# Fitting a nanobody to a putative yHS domain protein

How can a binder cover greasy side chains without stranding the charges beside them? That is the problem posed by this putative yHS domain protein from Alphaproteobacteria, where helices and loops mix aromatic and aliphatic residues with lysines and aspartates. All structures and effects on binding here are presumably sensible estimates from a structure prediction model, and none is measured.

Target sequence: MTMIPSRRTALATAALGLAWASLASPALAQSRTGGAPNSMYAGIGLKGYDPVAYFTGGKAERGLDTITATNAGLTWRFANAAHKAAFEKEPAKYLPQYGGFCAWGVANGKLFDIDPADGWTITDGKLFVVFNGDILKLFKADQTALVAKAVQNWPKLNQ

Starting nanobody: QVQLVESGGGLVQAGGSLTLSCVASGRTQFLKVSGWFRQAPGKEREFVAAINLKDGSTNYADSVKGRFTISRDDAKNTVYLQMNSLKPEETAVYYCAADPLGLGVTRPEDYFYWGQGTQVTVSS

This is the structural model for those sequences.
């Protein structure tokens, strides 16, 4: 549903942005590894699973549709208010790599959806998600090499 | 992750038979489907046959049904294509393909791993 364009705050923001702009964009230069996010589940990240729960509880946990935040073009759900607060304080810490697409897929040059319940792993403080539990085992069997390929491929796929 | 190597191609007279082999190595336990495609000069790569590596079910292109048989030997990680009653228009490079997702079987984009191809030439 189109909102009334009273959200023309973009113009005010754009004016402020013009003040420093020029601007080449540090944001464009920085690791634009997260361009178009995985919005396949109605724009809800991780199909509604809580991105913080993987880090704090070491398990996949569904978020509630009443506890949410918007970030990186997606809606994120959380199992509790503490997880939402942690996410909002440090979203880059909890966001899945590669926009929430299958890391195995990215390493192989394609964008696939993911299984947030069975297809996840945290390595070196980073959340990776994959197509399903079988692909997770395949991904982890050669994870260092696949991550290196995913780093090379992601900028092209993220266009 | 998975490597595929085809063998068994060559020159054969029309009406003859040929057996192609595809040996898989690496992370082969994750494969769900394997198949054969072929590409004649100036044409698109086309589906020939596939086998579901979990239940053994097979799928064939209409043009080869009844003449070609896909089979497997799990102990050798090998998939075979027996081609009987070969026709000159079946001259092509034959490719082995395999995939760990198993989302479809008849399109080249359904397969993630590919061999280098083996030439089959059917003379009249």

Numbering is sequential along each chain and follows no antibody scheme. Mutations are always in the binder, and each step is compared with the parent sequence, the best design so far.

## Step 1: Y113→S

Q: Binder Y113, in CDR3, only grazes target W104 and L138. What does Y113→S do?

A: The variant scores about level with the parent sequence, which is kept. Serine makes no lasting contact, the pose shifts, and binder K32 now packs against target D134. The ring apparently contributes little.

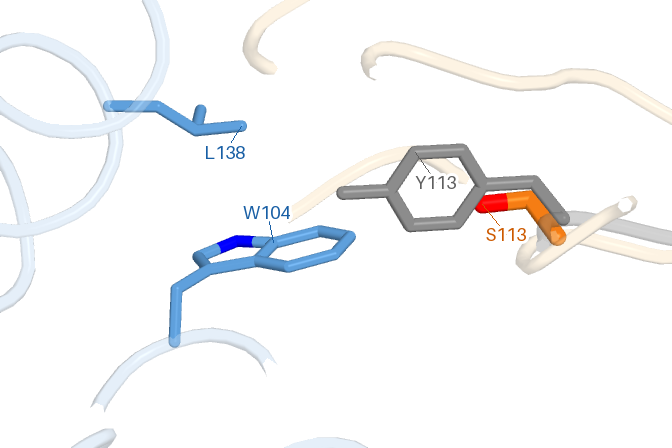
Y113→S near target W104 and L138, with the old side chain gray, the new one orange and target residues blue. Each close-up shows one of several predicted models, with close polar atoms joined by dashes; the discussion ignores those that don't recur across predictions.

## Step 2: L103→M and F112→Y

Q: In CDR3, binder L103 rests on target F131, and binder F112 lies against target W104, N108, K110 and F112. How do L103→M and F112→Y fare?

A: They score far below the parent sequence and are discarded. The model cannot place this binder with confidence. Tyrosine's hydroxyl may crowd the site, or methionine may fit less well than branched leucine, but the pair cannot separate these possibilities.

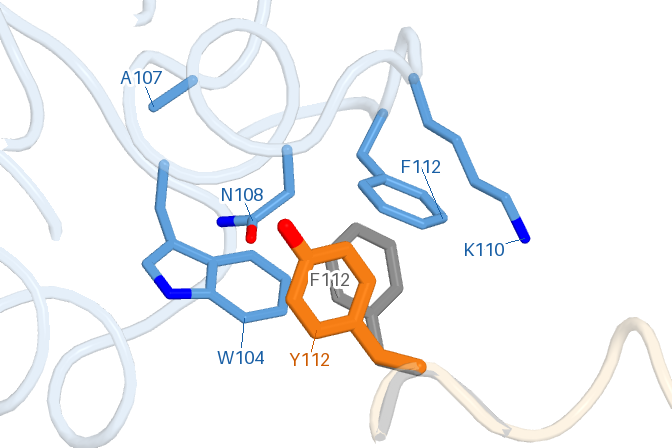
F112→Y beside target W104, N108, K110 and F112.

## Step 3: P100→T and Y113→V

Q: Binder P100, in CDR3, packs against target W104, I135 and L138, while Y113 sits at the margin. What follows from P100→T with Y113→V?

A: A much weaker binder is expected, with no reliable pose, so the parent sequence stays. Since position 113 tolerates serine, suspicion falls on the loss of proline, which both stiffens the loop and offers a nonpolar surface.

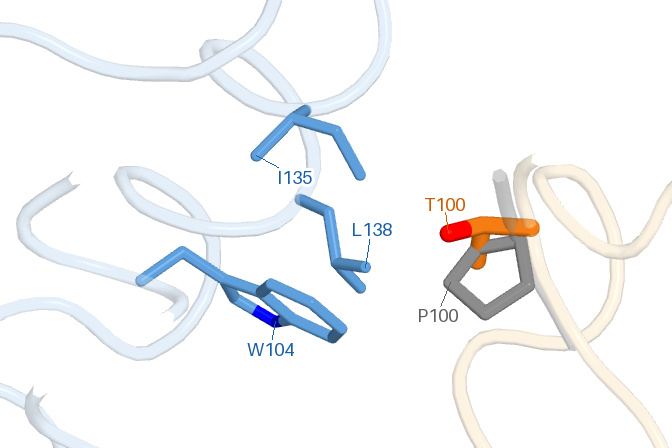
P100→T near target W104, I135 and L138.

## Step 4: F30→L and Y113→E

Q: Binder F30, in CDR1, leans on target K137 and L138, and Y113 brushes W104 and L138. What is the effect of F30→L with Y113→E?

A: The pair is far inferior by the score and is dropped. No dependable pose emerges. Leucine may not replace the ring's broad face, though a new charge near the hydrophobic patch could also be responsible.

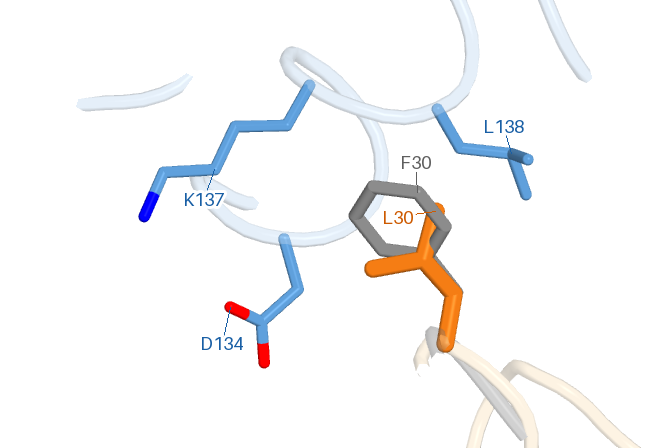
F30→L beside target D134, K137 and L138.

## Step 5: R27→M and L103→D

Q: Binder R27, in CDR1, packs on target L138 and A141, hydrogen-bonds to the A141 backbone and forms a salt bridge with D142. Binder L103 touches target F131. What about R27→M with L103→D?

A: This variant scores far below the parent sequence, has no trustworthy pose and is set aside. Methionine cannot reproduce arginine's polar bonds, and aspartate is a poor partner for a phenyl ring. Either could explain the loss.

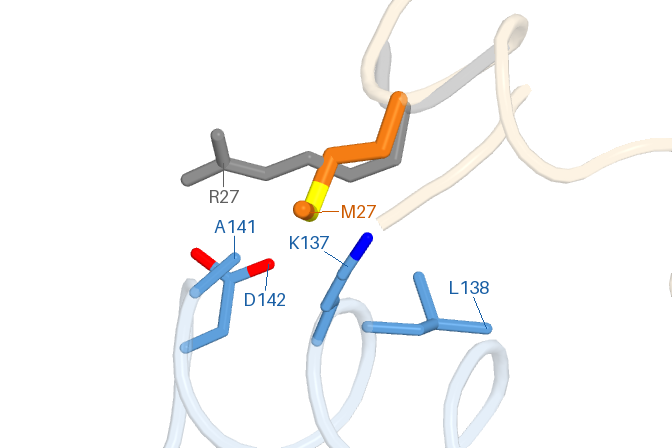
R27→M near target L138, A141 and D142.

## Step 6: F30→S

Q: What happens when F30→S alone replaces the binder ring lying on target K137 and L138?

A: Predicted binding is much weaker, and the parent sequence stands. The binder's placement becomes uncertain. This time the effect belongs to position 30, probably because serine is too small and polar to cover leucine and the hydrocarbon stem of lysine.

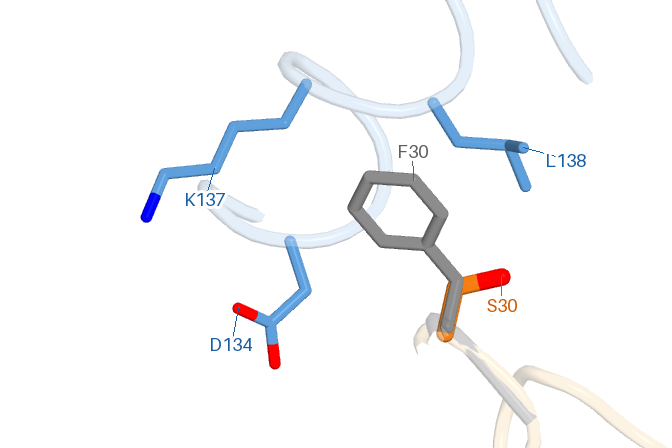
F30→S beside target D134, K137 and L138.

## Step 7: F30→Q and L101→Q

Q: Binder F30 meets target K137 and L138, while L101, in CDR3, nestles among target W104, F112, F131 and I135. How does F30→Q with L101→Q compare?

A: By the score it is far inferior, and neither mutation is kept. The model finds no convincing pose. Both amides would face largely nonpolar surfaces, although losing F30 might be enough by itself.

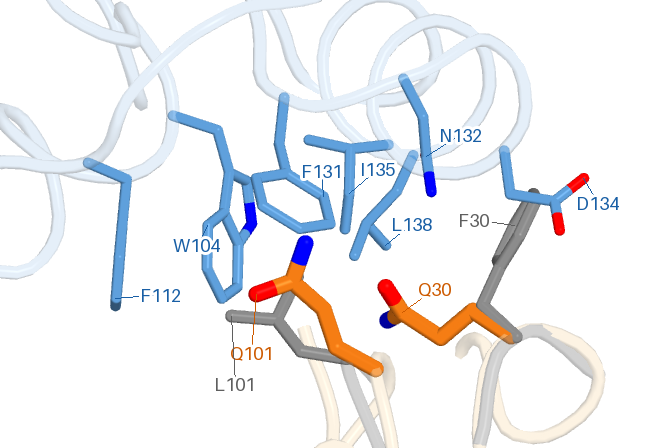
L101→Q and F30→Q near target W104, F112, F131, I135 and L138.

## Step 8: L101→T and Y111→L

Q: Binder L101 contacts target W104, F112, F131 and I135, whereas Y111, also in CDR3, has no persistent partner. What do L101→T and Y111→L bring?

A: The variant scores above the parent sequence and takes its place, carrying both mutations forward. In a shifted pose, T101 packs on just W104 and F131, and L111 makes a backbone hydrogen bond to target K110. Binder N59 reaches target W20, while binder Q1 stops packing on target D142. Smaller side chains may let CDR3 settle differently, but neither mutation can be credited alone.

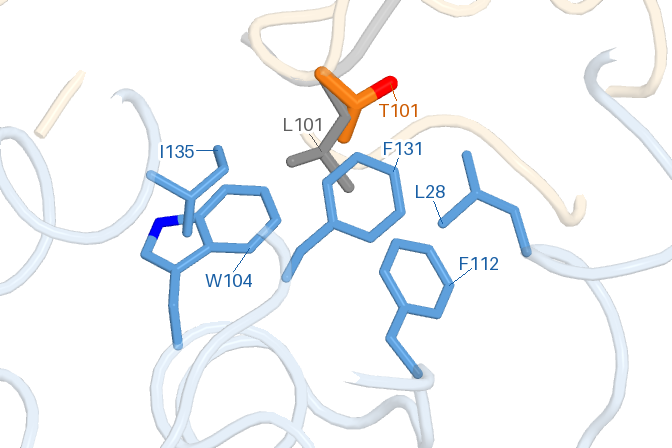
L101→T among target W104, F112, F131 and I135.

## Step 9: N52→M and T101→F

Q: Binder N52, in CDR2, touches target W20, and T101 sits against target W104 and F131. Where do N52→M and T101→F lead?

A: The design is expected to be a far weaker binder and is not retained. F101 reaches target W104, F112, F131 and I135, but M52 holds no steady contact. The pose moves, and binder F30 gains target A141. Binder N59 loses W20, and binder E109 and L111 lose their backbone bonds to target K110. The bulky ring may displace CDR3, though M52 could share the blame. Touching more residues does not guarantee a better fit.

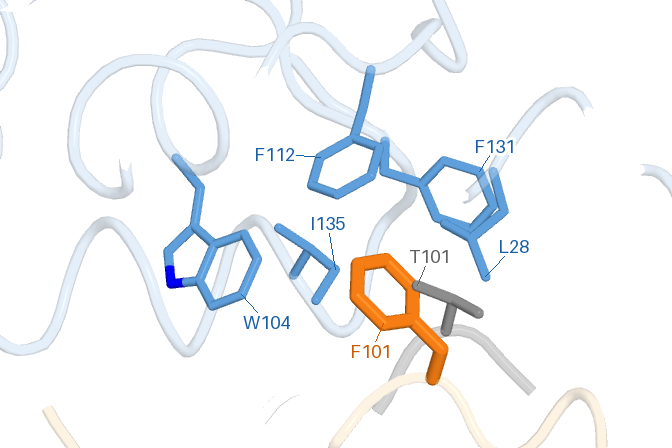
T101→F among target W104, F112, F131 and I135.

## Step 10: R27→Y and L111→K

Q: Binder R27 engages target L138, A141 and D142, and L111 bonds through its backbone to target K110. What comes of R27→Y with L111→K?

A: The result scores far below the parent sequence, which remains. No pose is credible. Tyrosine cannot form the salt bridge, and the added lysine may be repelled by K110, so again there are two candidate causes.

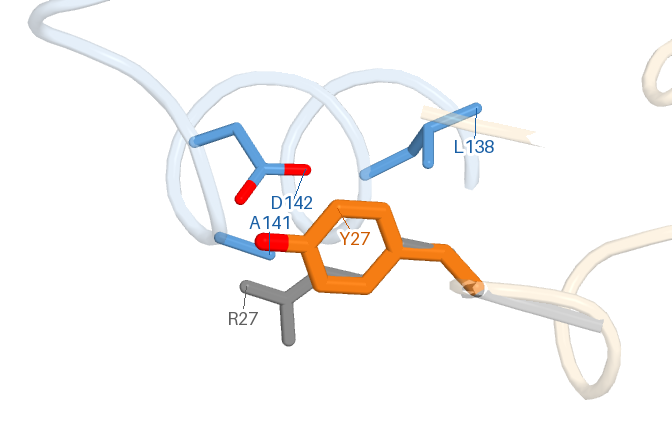
R27→Y near target L138, A141 and D142.

## Step 11: S57→H

Q: Binder S57, in CDR2, makes only glancing contact with target L16 and W20. What does S57→H change?

A: It is inferior by the score and is left behind. The pose shifts, and histidine finds no stable partner. Losing such faint contacts does not readily explain the decline.

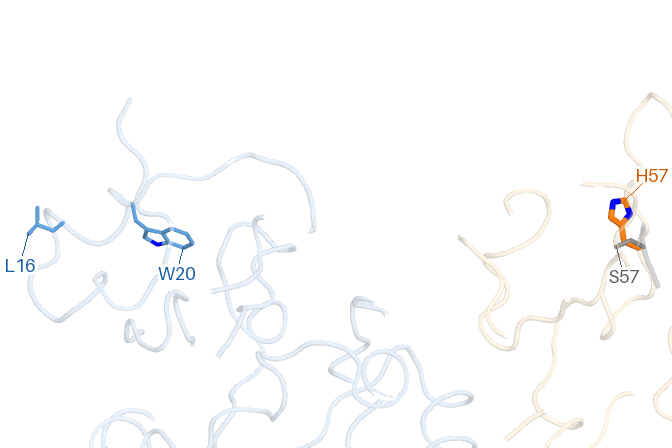
S57→H near target L16 and W20.

## Step 12: F30→L and K32→R

Q: In CDR1, binder F30 covers target K137 and L138, and K32 packs against target D134 and forms a salt bridge with it. How do F30→L and K32→R perform?

A: Much weaker binding is predicted, without a reliable pose, and the parent sequence is unchanged. Arginine keeps the charge but alters its geometry. F30→L also appears in step 4, making the missing ring the likelier cause, although leucine is not tested alone.

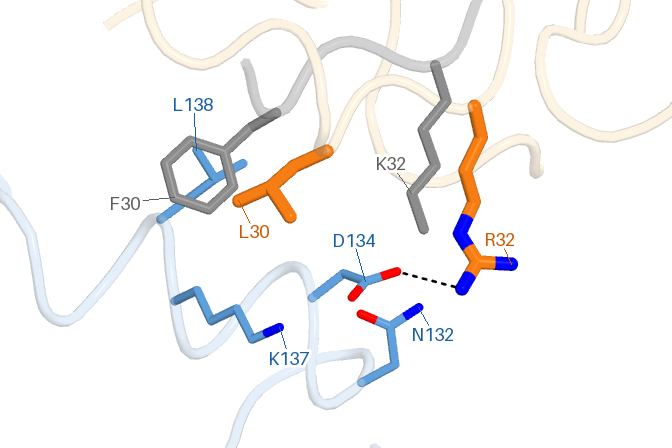
F30→L and K32→R near target D134, K137 and L138.

## Step 13: F112→M

Q: Binder F112 packs against target W104, N108, K110 and F112. What is the result of F112→M?

A: The variant is superior by the score and becomes the parent sequence. Methionine keeps the same partners as the pose shifts. Binder Q1 regains its packing on target D142, and binder N59 leaves target W20. A flexible nonpolar chain may fit here more comfortably than a rigid ring, which would also agree with the tyrosine variant in step 2.

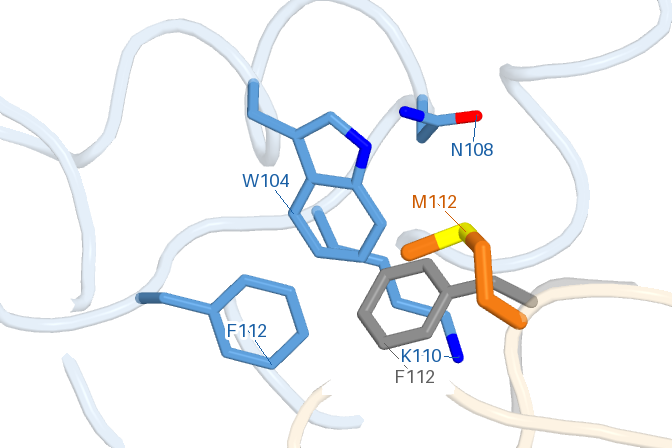
F112→M beside target W104, N108, K110 and F112.

## Step 14: P100→N

Q: Binder P100 lies on target W104, I135 and L138. How does P100→N fare on its own?

A: It scores far below the parent sequence and is rejected. The model no longer settles on a confident pose. Like threonine in step 3, asparagine probably loosens the loop while bringing a polar group to a hydrophobic surface.

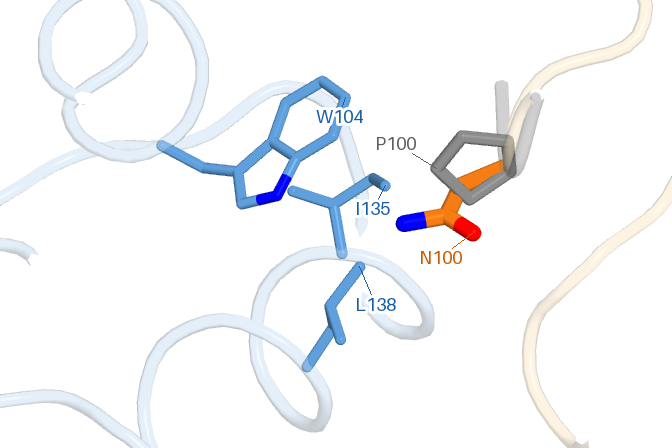
P100→N near target W104, I135 and L138.

## Step 15: F30→R

Q: Binder F30 rests on target K137 and L138, with D134 nearby. What does F30→R do?

A: The expected binder is far weaker, with no dependable placement, so the parent sequence is kept. Arginine might pair with D134, but it also puts a positive charge beside K137. Given the other substitutions here, losing the aromatic face is the simplest common explanation.

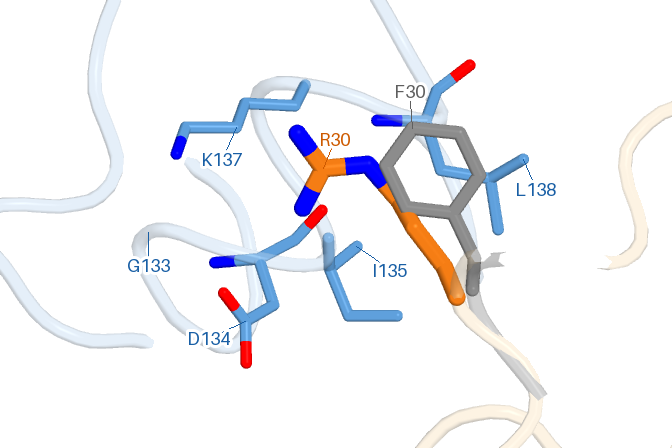
F30→R beside target D134, K137 and L138.

## What this target wants from a binder

The best design comes from step 13 and carries L101→T, Y111→L and F112→M. It scores far above the starting nanobody, with a moderately confident predicted interface.

Final sequence: QVQLVESGGGLVQAGGSLTLSCVASGRTQFLKVSGWFRQAPGKEREFVAAINLKDGSTNYADSVKGRFTISRDDAKNTVYLQMNSLKPEETAVYYCAADPTGLGVTRPEDLMYWGQGTQVTVSS

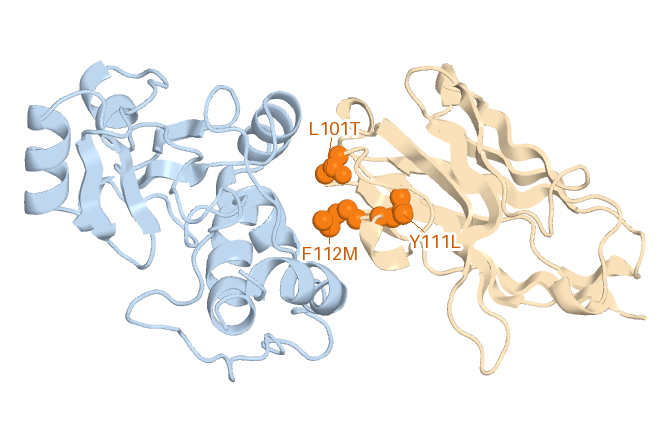
The final complex, with the target pale blue, the binder pale orange and side chains that differ from the start as orange spheres.

The predictions favor a nonpolar CDR3 surface over the target's aromatic cluster. Binder P100 covers target W104, I135 and L138, and flexible M112 meets target W104, N108, K110 and F112. Binder L103 lies on target F112 and F131. Compact T101 is favored together with L111, which joins binder E109 in making backbone hydrogen bonds to target K110.

Along the target helix from D134 to D142, the predictions favor an aromatic F30 in the binder, flanked by positive charges: K32 for target D134 and R27 for target D142. Binder Q1 adds hydrogen bonds to target W104, D142 and the L138 backbone. Support for R27, K32 and L103 is less direct, since each is changed only in paired mutations.

The clearest changes to avoid are polar replacements for binder F30 or P100, followed by histidine at 57. A bulky ring at 101 is also suspect, while position 113 tolerates serine.